# Fitting a nanobody to a Butyrivibrio N-acetyltransferase

A phenylalanine in a loop is the only aromatic residue at this site on an N-acetyltransferase from an unclassified Butyrivibrio. Most of the site lies on β-strands, where acidic side chains mix with small polar and aliphatic ones.

Target sequence: MEADLEEKKENRIFLRRATMEDAEDLLRWRNDETTRANSFTKDVIDLDSHKKWLSKKLSQSDCHLFVMMDGDEKVGNIRVDVEGDVGEISYMIAPKKRGRGYGKKIIALVEKEMPAEVKTLIGLTLKDNKVSGRCFLANGYTASDAEDALCYSKGIN

Starting binder, a 117-residue nanobody (VHH): EVQLVESGGGLVQPGRSLTLSCAASGFFSIFNEVGWYRQAPGKQRELVAAIRDGKANYADSVKGRFTISRDNAKNSIYLQMNSLRPEDTALYYCAAILGLRREVYYWGQGTQVTVSS

In silico complex, binder last:
Amino acid sequence: MEADLEEKKENRIFLRRATMEDAEDLLRWRNDETTRANSFTKDVIDLDSHKKWLSKKLSQSDCHLFVMMDGDEKVGNIRVDVEGDVGEISYMIAPKKRGRGYGKKIIALVEKEMPAEVKTLIGLTLKDNKVSGRCFLANGYTASDAEDALCYSKGIN
Amino acid sequence: EVQLVESGGGLVQPGRSLTLSCAASGFFSIFNEVGWYRQAPGKQRELVAAIRDGKANYADSVKGRFTISRDNAKNSIYLQMNSLRPEDTALYYCAAILGLRREVYYWGQGTQVTVSS
């Protein structure tokens, strides 16, 4: 019974590639006060700048940008920027969807989407961003202290 | 845990050579850039040499005299310093740089190089 409920929950939650139709949702999530507080860059971003940035990211072969869906609802996004065999994760959970386990899930799902040549995933957080840190640790990432950040890393593929 | 440990510093006469070594522990292979920085008393830390994507770059004051190298098999970074001058006197730091969107630094404790008669 517990396994059946967990299987149904897992089948509803998936990643799809982002499109320009997601631009306003992604911007709203990025400009949320809590999101900005947990980001290295605190600035509010205007829609025109965001659309130019998103269009460029969607066209790059070394960038993988996904929206996480729970049924028909958008619950977050995750981006992996790749150089060589290393991918850097940046993710957000929709503000009204926080505290429901989506952060742990979005990281787990993106690992399965990476091409075989990506051997290591990393995430960089502000040292006081404990919520994001716990999501990485729950997925088996190893933490290390850099000068101005925590780095979480995991070997994949 | 990532740690960087420098060695090879010391007191030398002008015109002589030293080789600095930096032993790295942890996930060395994922660093985008590695380098050597130095800080003289009362001055800010400055770049000496760095390697990114196998390409070295150097501060103008050390070009032709210093050579940086990276040995991934030994998890090590080297700085060969030739024709040393008193102006090269400084605390030399190994650095490793990580991140694609926002670069973050790991620093060693530093090794002292003193060039004097």

All the structures and binding outcomes here are computed, and none has been measured. Numbering runs sequentially along each chain, without an antibody scheme. Each variant is built on the incumbent, the best design so far, and compared with it.

## 1. L98V

The binder is changed by L98V in CDR3, and predicted binding improves. The starting design cannot be placed reliably on the target, whereas this variant settles with V98 against the target's C151. Valine is shorter than leucine and favors extended backbones, so it may fit more easily or help shape the loop. The variant becomes the incumbent.

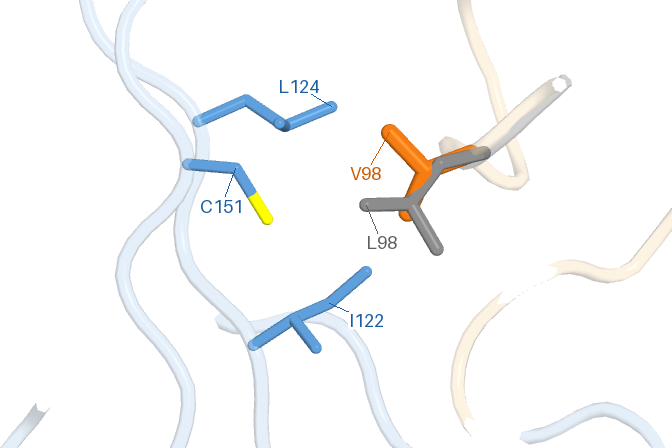
L98V is shown with the old side chain in gray, the new one in orange, and target residues I122, L124 and C151 in blue. Here and below, any dashes link polar atoms that lie close in one sampled model; the description keeps to bonds found in a majority of the models.

## 2. I30F

After I30F in CDR1, the modelled interface is plausibly less stable. I30 rests on the target's I122, and phenylalanine keeps that contact while also reaching V86. Elsewhere, however, the binder's F27 leaves the target's T142. The larger ring may displace CDR1, costing more than its added contact returns. I30 stays.

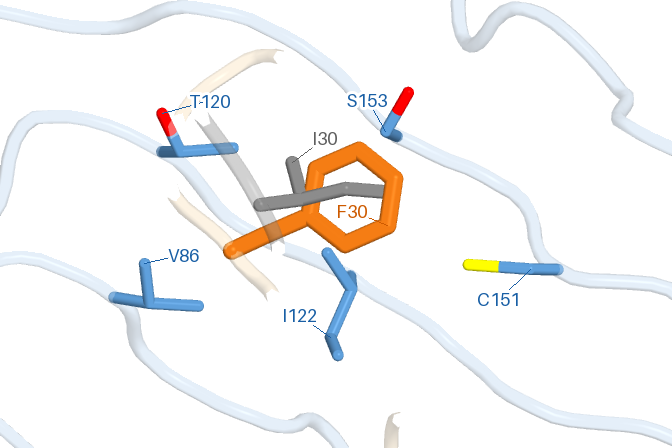
I30F is shown with target residues V86, T120, I122, C151 and S153.

## 3. R102G

The R102G variant's predicted affinity is about the same as the incumbent's. R102, in CDR3, lies against F40, the target's loop phenylalanine, while glycine makes no lasting contact. This suggests that the contact adds little in the present background, or that backbone freedom offsets its loss. The incumbent keeps R102.

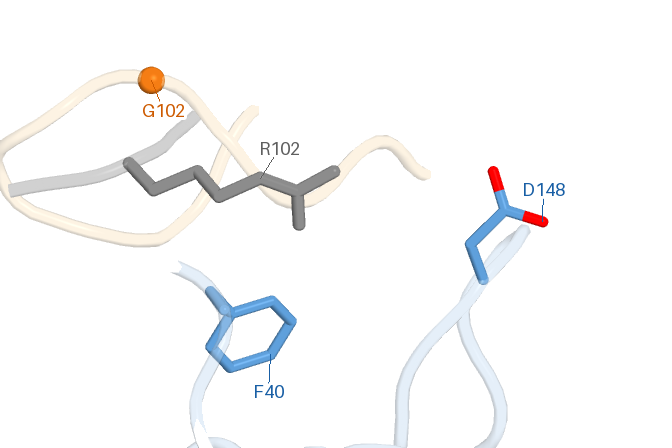
R102G is shown with target residues F40 and D148.

## 4. V98L and L100G

The binder takes V98L and L100G, both in CDR3, and predicted binding is severely impaired. In the incumbent, V98 touches the target's C151, and L100 nestles against its D81, V82, E83 and E88, with a backbone hydrogen bond to E88. The variant has no dependable bound arrangement.

Glycine removes a well-packed side chain and may loosen the loop. But position 98 also reverts to the less favorable leucine, so the damage cannot be assigned to L100G alone. Neither mutation is kept.

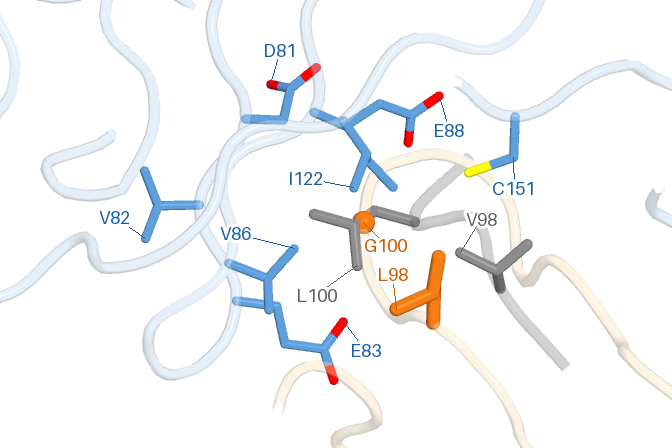
V98L and L100G are shown with target residues including D81, V82, E83, E88 and C151.

## 5. Y105R

With Y105R in CDR3, the computed interface is plausibly less stable. Tyrosine and arginine both make a backbone-to-backbone hydrogen bond with the target's E147, so the contacts do not explain the decline. The ring might support the binder's own loop. Y105 remains.

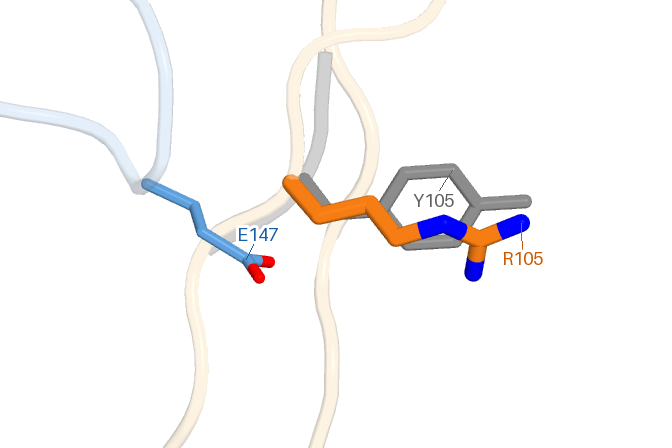
Y105R is shown with target residue E147.

## 6. R102M

The R102M variant roughly maintains its predicted affinity. Methionine lies against the target's F40 as arginine does. Both offer a long, flexible chain to the ring, so this contact apparently does not require a positive charge. With no clear gain, the incumbent stands.

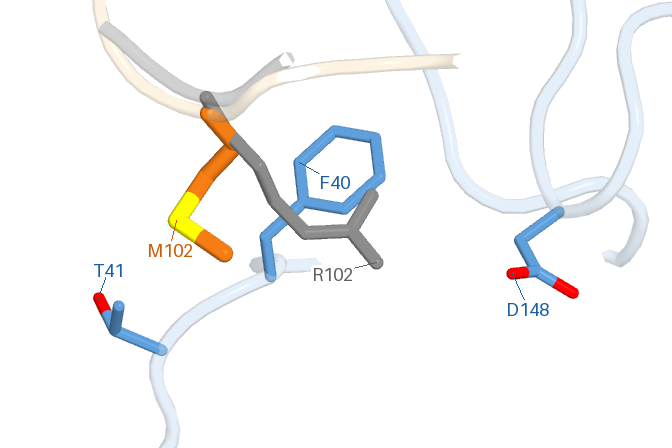
R102M is shown with target residues F40, T41 and D148.

## 7. E103N

CDR3 is changed by E103N, and stronger binding is predicted. Neither residue holds a contact with the target, so the effect is probably indirect. The binder's R101 gains packing against the target's E88, while the binder's F27 loses the target's T142.

Removing a negative charge near an acidic surface may ease repulsion or let the loop sit better. E103N joins L98V in the incumbent.

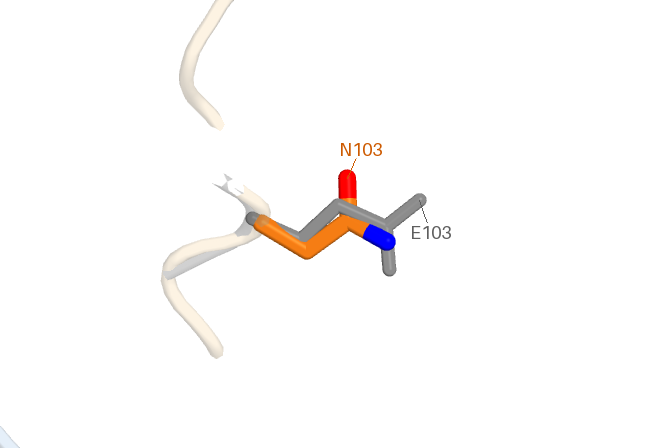
E103N is shown with no target residue near enough to draw.

## 8. Y106H

After Y106H in CDR3, the modelled interface is plausibly less stable. Y106 hydrogen-bonds to the target's S144 and lies along S144, D145 and A146. Histidine preserves the bond but packs only against A146. The broader tyrosine ring seems to matter for covering this strand, and it is retained.

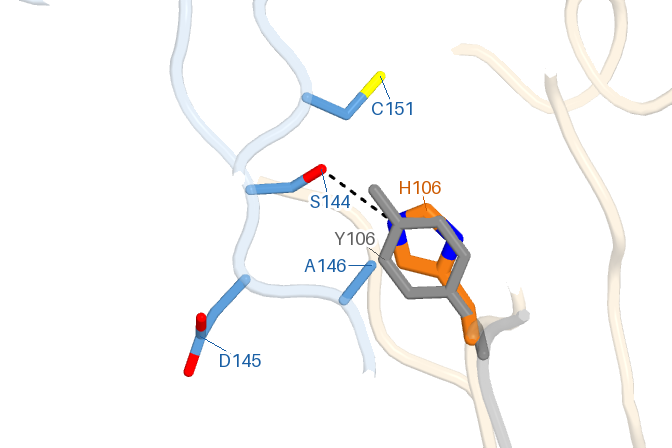
Y106H is shown with target residues S144, D145, A146 and C151.

## 9. R101W and R102L

The variant carrying R101W and R102L in CDR3 has lower predicted affinity. R101 forms salt bridges with the target's D81 and E88, and packs against E88 and the similarly charged R79. Tryptophan offers only packing on D81. At binder position 102, leucine still meets the target's F40.

The lost salt bridges are the likelier cause, though this pair cannot separate the two mutations. Both are dropped.

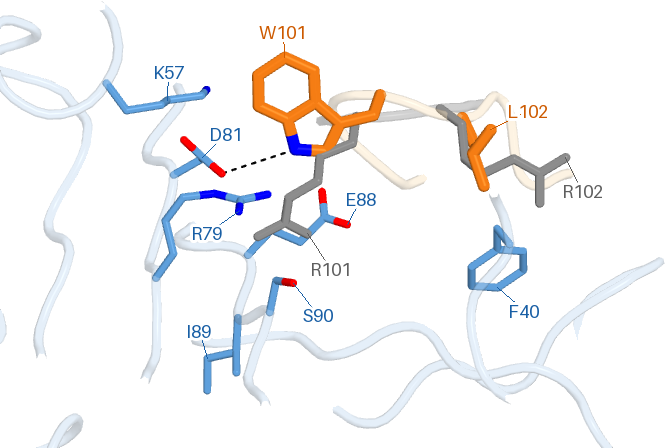
R101W and R102L are shown with target residues including F40, R79, D81 and E88.

## 10. I30D and L100G

The binder receives I30D in CDR1 and L100G in CDR3, and predicted binding falls sharply. In the incumbent, I30 sits on the target's T120 and I122, and L100 covers its D81, V82, E83 and E88. The variant no longer docks in a well-defined way.

Aspartate puts a charge where a nonpolar side chain was packed, and glycine strips away another such side chain. Either could be costly, and neither is carried forward.

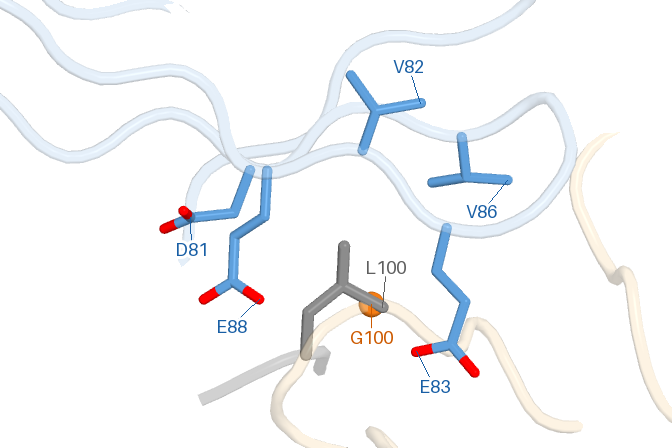
L100G is shown with target residues D81, V82, E83, V86 and E88.

## 11. R101W

With R101W alone, the computed interface is plausibly less stable. Tryptophan only grazes the target's R79, D81 and E88, where arginine makes salt bridges to the two acids. This isolates one mutation of variant 9 and shows that it is unfavorable by itself. Pairing with the acids appears to outweigh any repulsion from R79, and R101 stays.

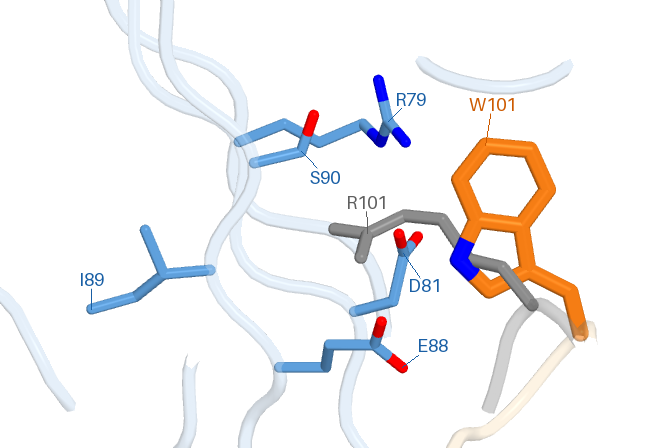
R101W is shown with target residues R79, D81, E88, I89 and S90.

## 12. V104L

The V104L variant's predicted affinity decreases greatly. V104, in CDR3, fits against the target's L124 and A149. Leucine keeps L124 but trades A149 for A146.

The changes spread widely. The binder's V2, F27 and R101 lose packing on the target's S144, S153 and E88, respectively. New contacts fail to compensate: the binder's F27 and Y105 pack against the target's T142 and E147, and its R102 forms a salt bridge with the target's D148. One extra carbon and a different branch point may be enough to shift the whole binder. V104 is kept.

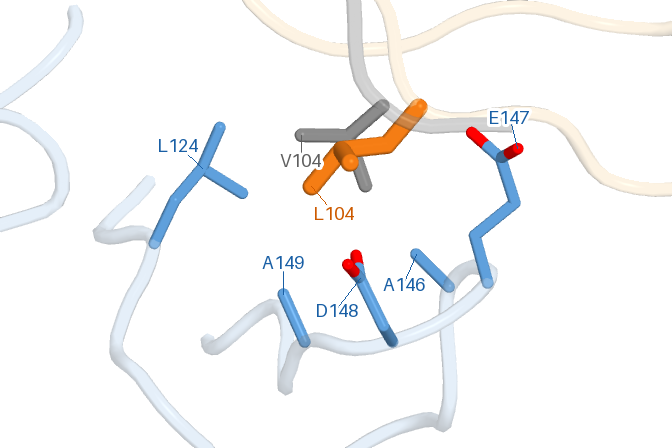
V104L is shown with target residues L124, A146, E147, D148 and A149.

## 13. D53Y and Y105H

The binder is changed by D53Y in CDR2 and Y105H in CDR3, and predicted binding weakens. D53 sits near the target's E83, acid beside acid, whereas tyrosine packs against E83 and hydrogen-bonds to it. H105 keeps the backbone bond with the target's E147.

These contacts look favorable and do not account for the result. Variant 5 casts suspicion on losing Y105, but neither mutation is tested alone. The incumbent is unchanged.

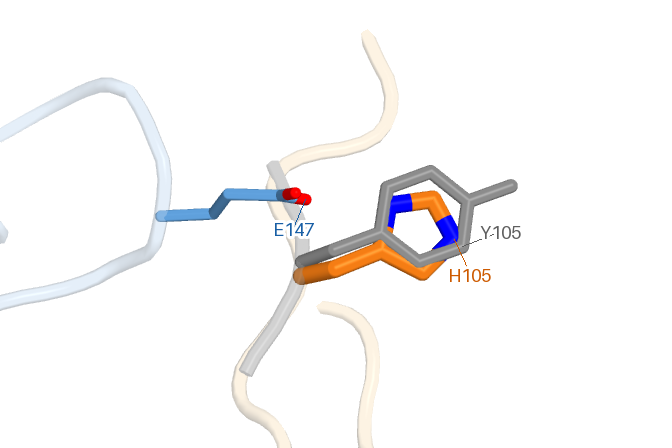
Y105H is shown with target residue E147.

## 14. N32R and R52H

After N32R in CDR1 and R52H in CDR2, the modelled interface is plausibly more stable. Both positions face the target's E83. N32 scarcely reaches it, while R32 packs against it. At position 52, a salt bridge gives way to a hydrogen bond, and the binder's D53 no longer crowds E83 with its like charge.

Moving the arginine between loops may give this glutamate better surroundings, although the credit belongs only to the pair. Both mutations enter the incumbent.

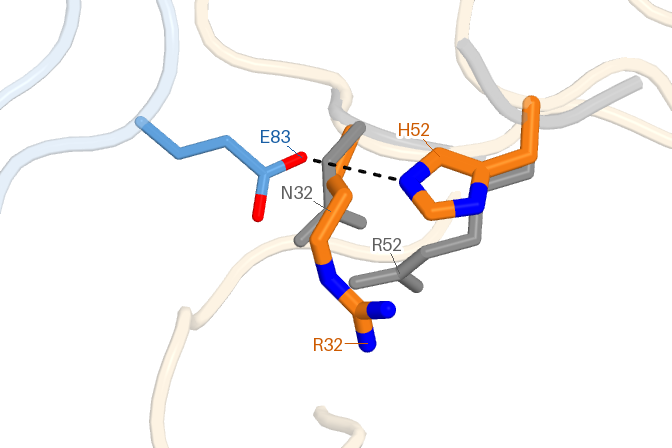
N32R and R52H are shown with target residue E83.

## 15. L100I and Y106H

The variant with L100I and Y106H in CDR3 has decreased predicted affinity. Isoleucine retains leucine's contacts and adds the target's G87, while H106 again loses packing on the target's S144 and D145. The binder's R101 exchanges its salt bridges for packing on the target's R79 and a backbone hydrogen bond to E88. The binder's D53 also returns close to the target's E83.

Y106H is unfavorable alone in variant 8, so this result cannot tell us whether isoleucine is tolerated. Both mutations are set aside.

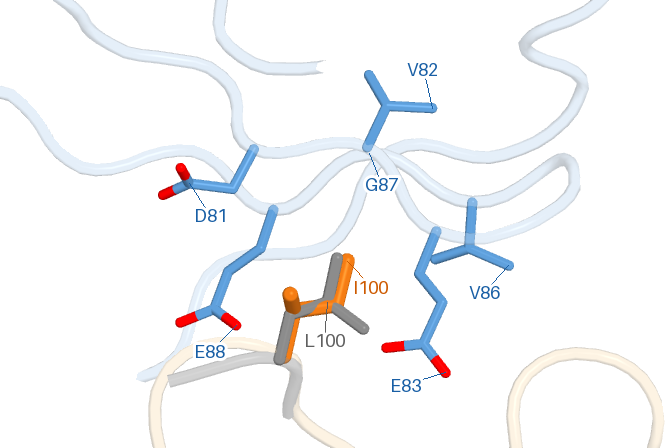
L100I is shown with target residues D81, V82, E83, V86, G87 and E88.

## 16. R102G

R102G is applied to the present incumbent, and predicted binding is impaired. Contact with the target's F40 disappears, as in variant 3. This time the binder's R101 also loses its salt bridge to the target's D81, though the binder's V98 gains contact with the target's L124.

Glycine's flexibility may disturb its neighbor in this background, which now includes E103N, N32R and R52H. A mutation that is neutral in one design need not be neutral in another. R102 stays.

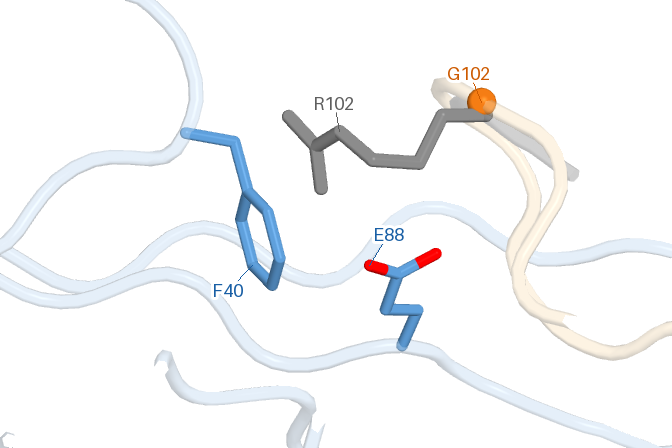
R102G is shown with target residues F40 and E88.

## The best design and what the target wants

The best design is variant 14, which carries L98V, E103N, N32R and R52H. It is predicted to bind far better than the start, and its interface is modelled with confidence.

Final sequence: EVQLVESGGGLVQPGRSLTLSCAASGFFSIFREVGWYRQAPGKQRELVAAIHDGKANYADSVKGRFTISRDNAKNSIYLQMNSLRPEDTALYYCAAIVGLRRNVYYWGQGTQVTVSS

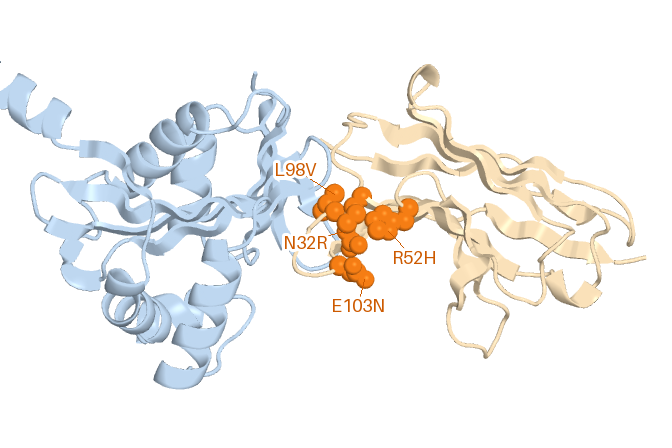
The whole final complex is shown with the target in pale blue, the binder in pale orange, and side chains that differ from the start as orange spheres.

The predictions favor an interface carried mainly by CDR3. On the target's acidic strands, they favor leucine at binder position 100 for packing and arginine at 101, which bridges to D81 and E88 and hydrogen-bonds to S90 and the I89 backbone. The binder's R32 and H52 together suit the target's E83, and a long side chain at 102 covers its F40.

On the nonpolar patch, compact β-branched residues fare best: I30 against the target's T120 and I122, and V104 against its L124 and A149. Valine is also preferred at binder position 98 and neutral asparagine at 103, though neither is a steady contact in the final model. Along the target's S144 to E147, the predictions favor tyrosines at 105 and 106, flanked by the framework's V2 and W107.

They disfavor extra bulk at binder positions 30, 98 and especially 104, tryptophan at 101, an acid at 103, and the tested replacements for either tyrosine. Glycine in CDR3 also looks risky: both variants containing L100G fare far worse, each with a second mutation, and R102G is costly in the final background.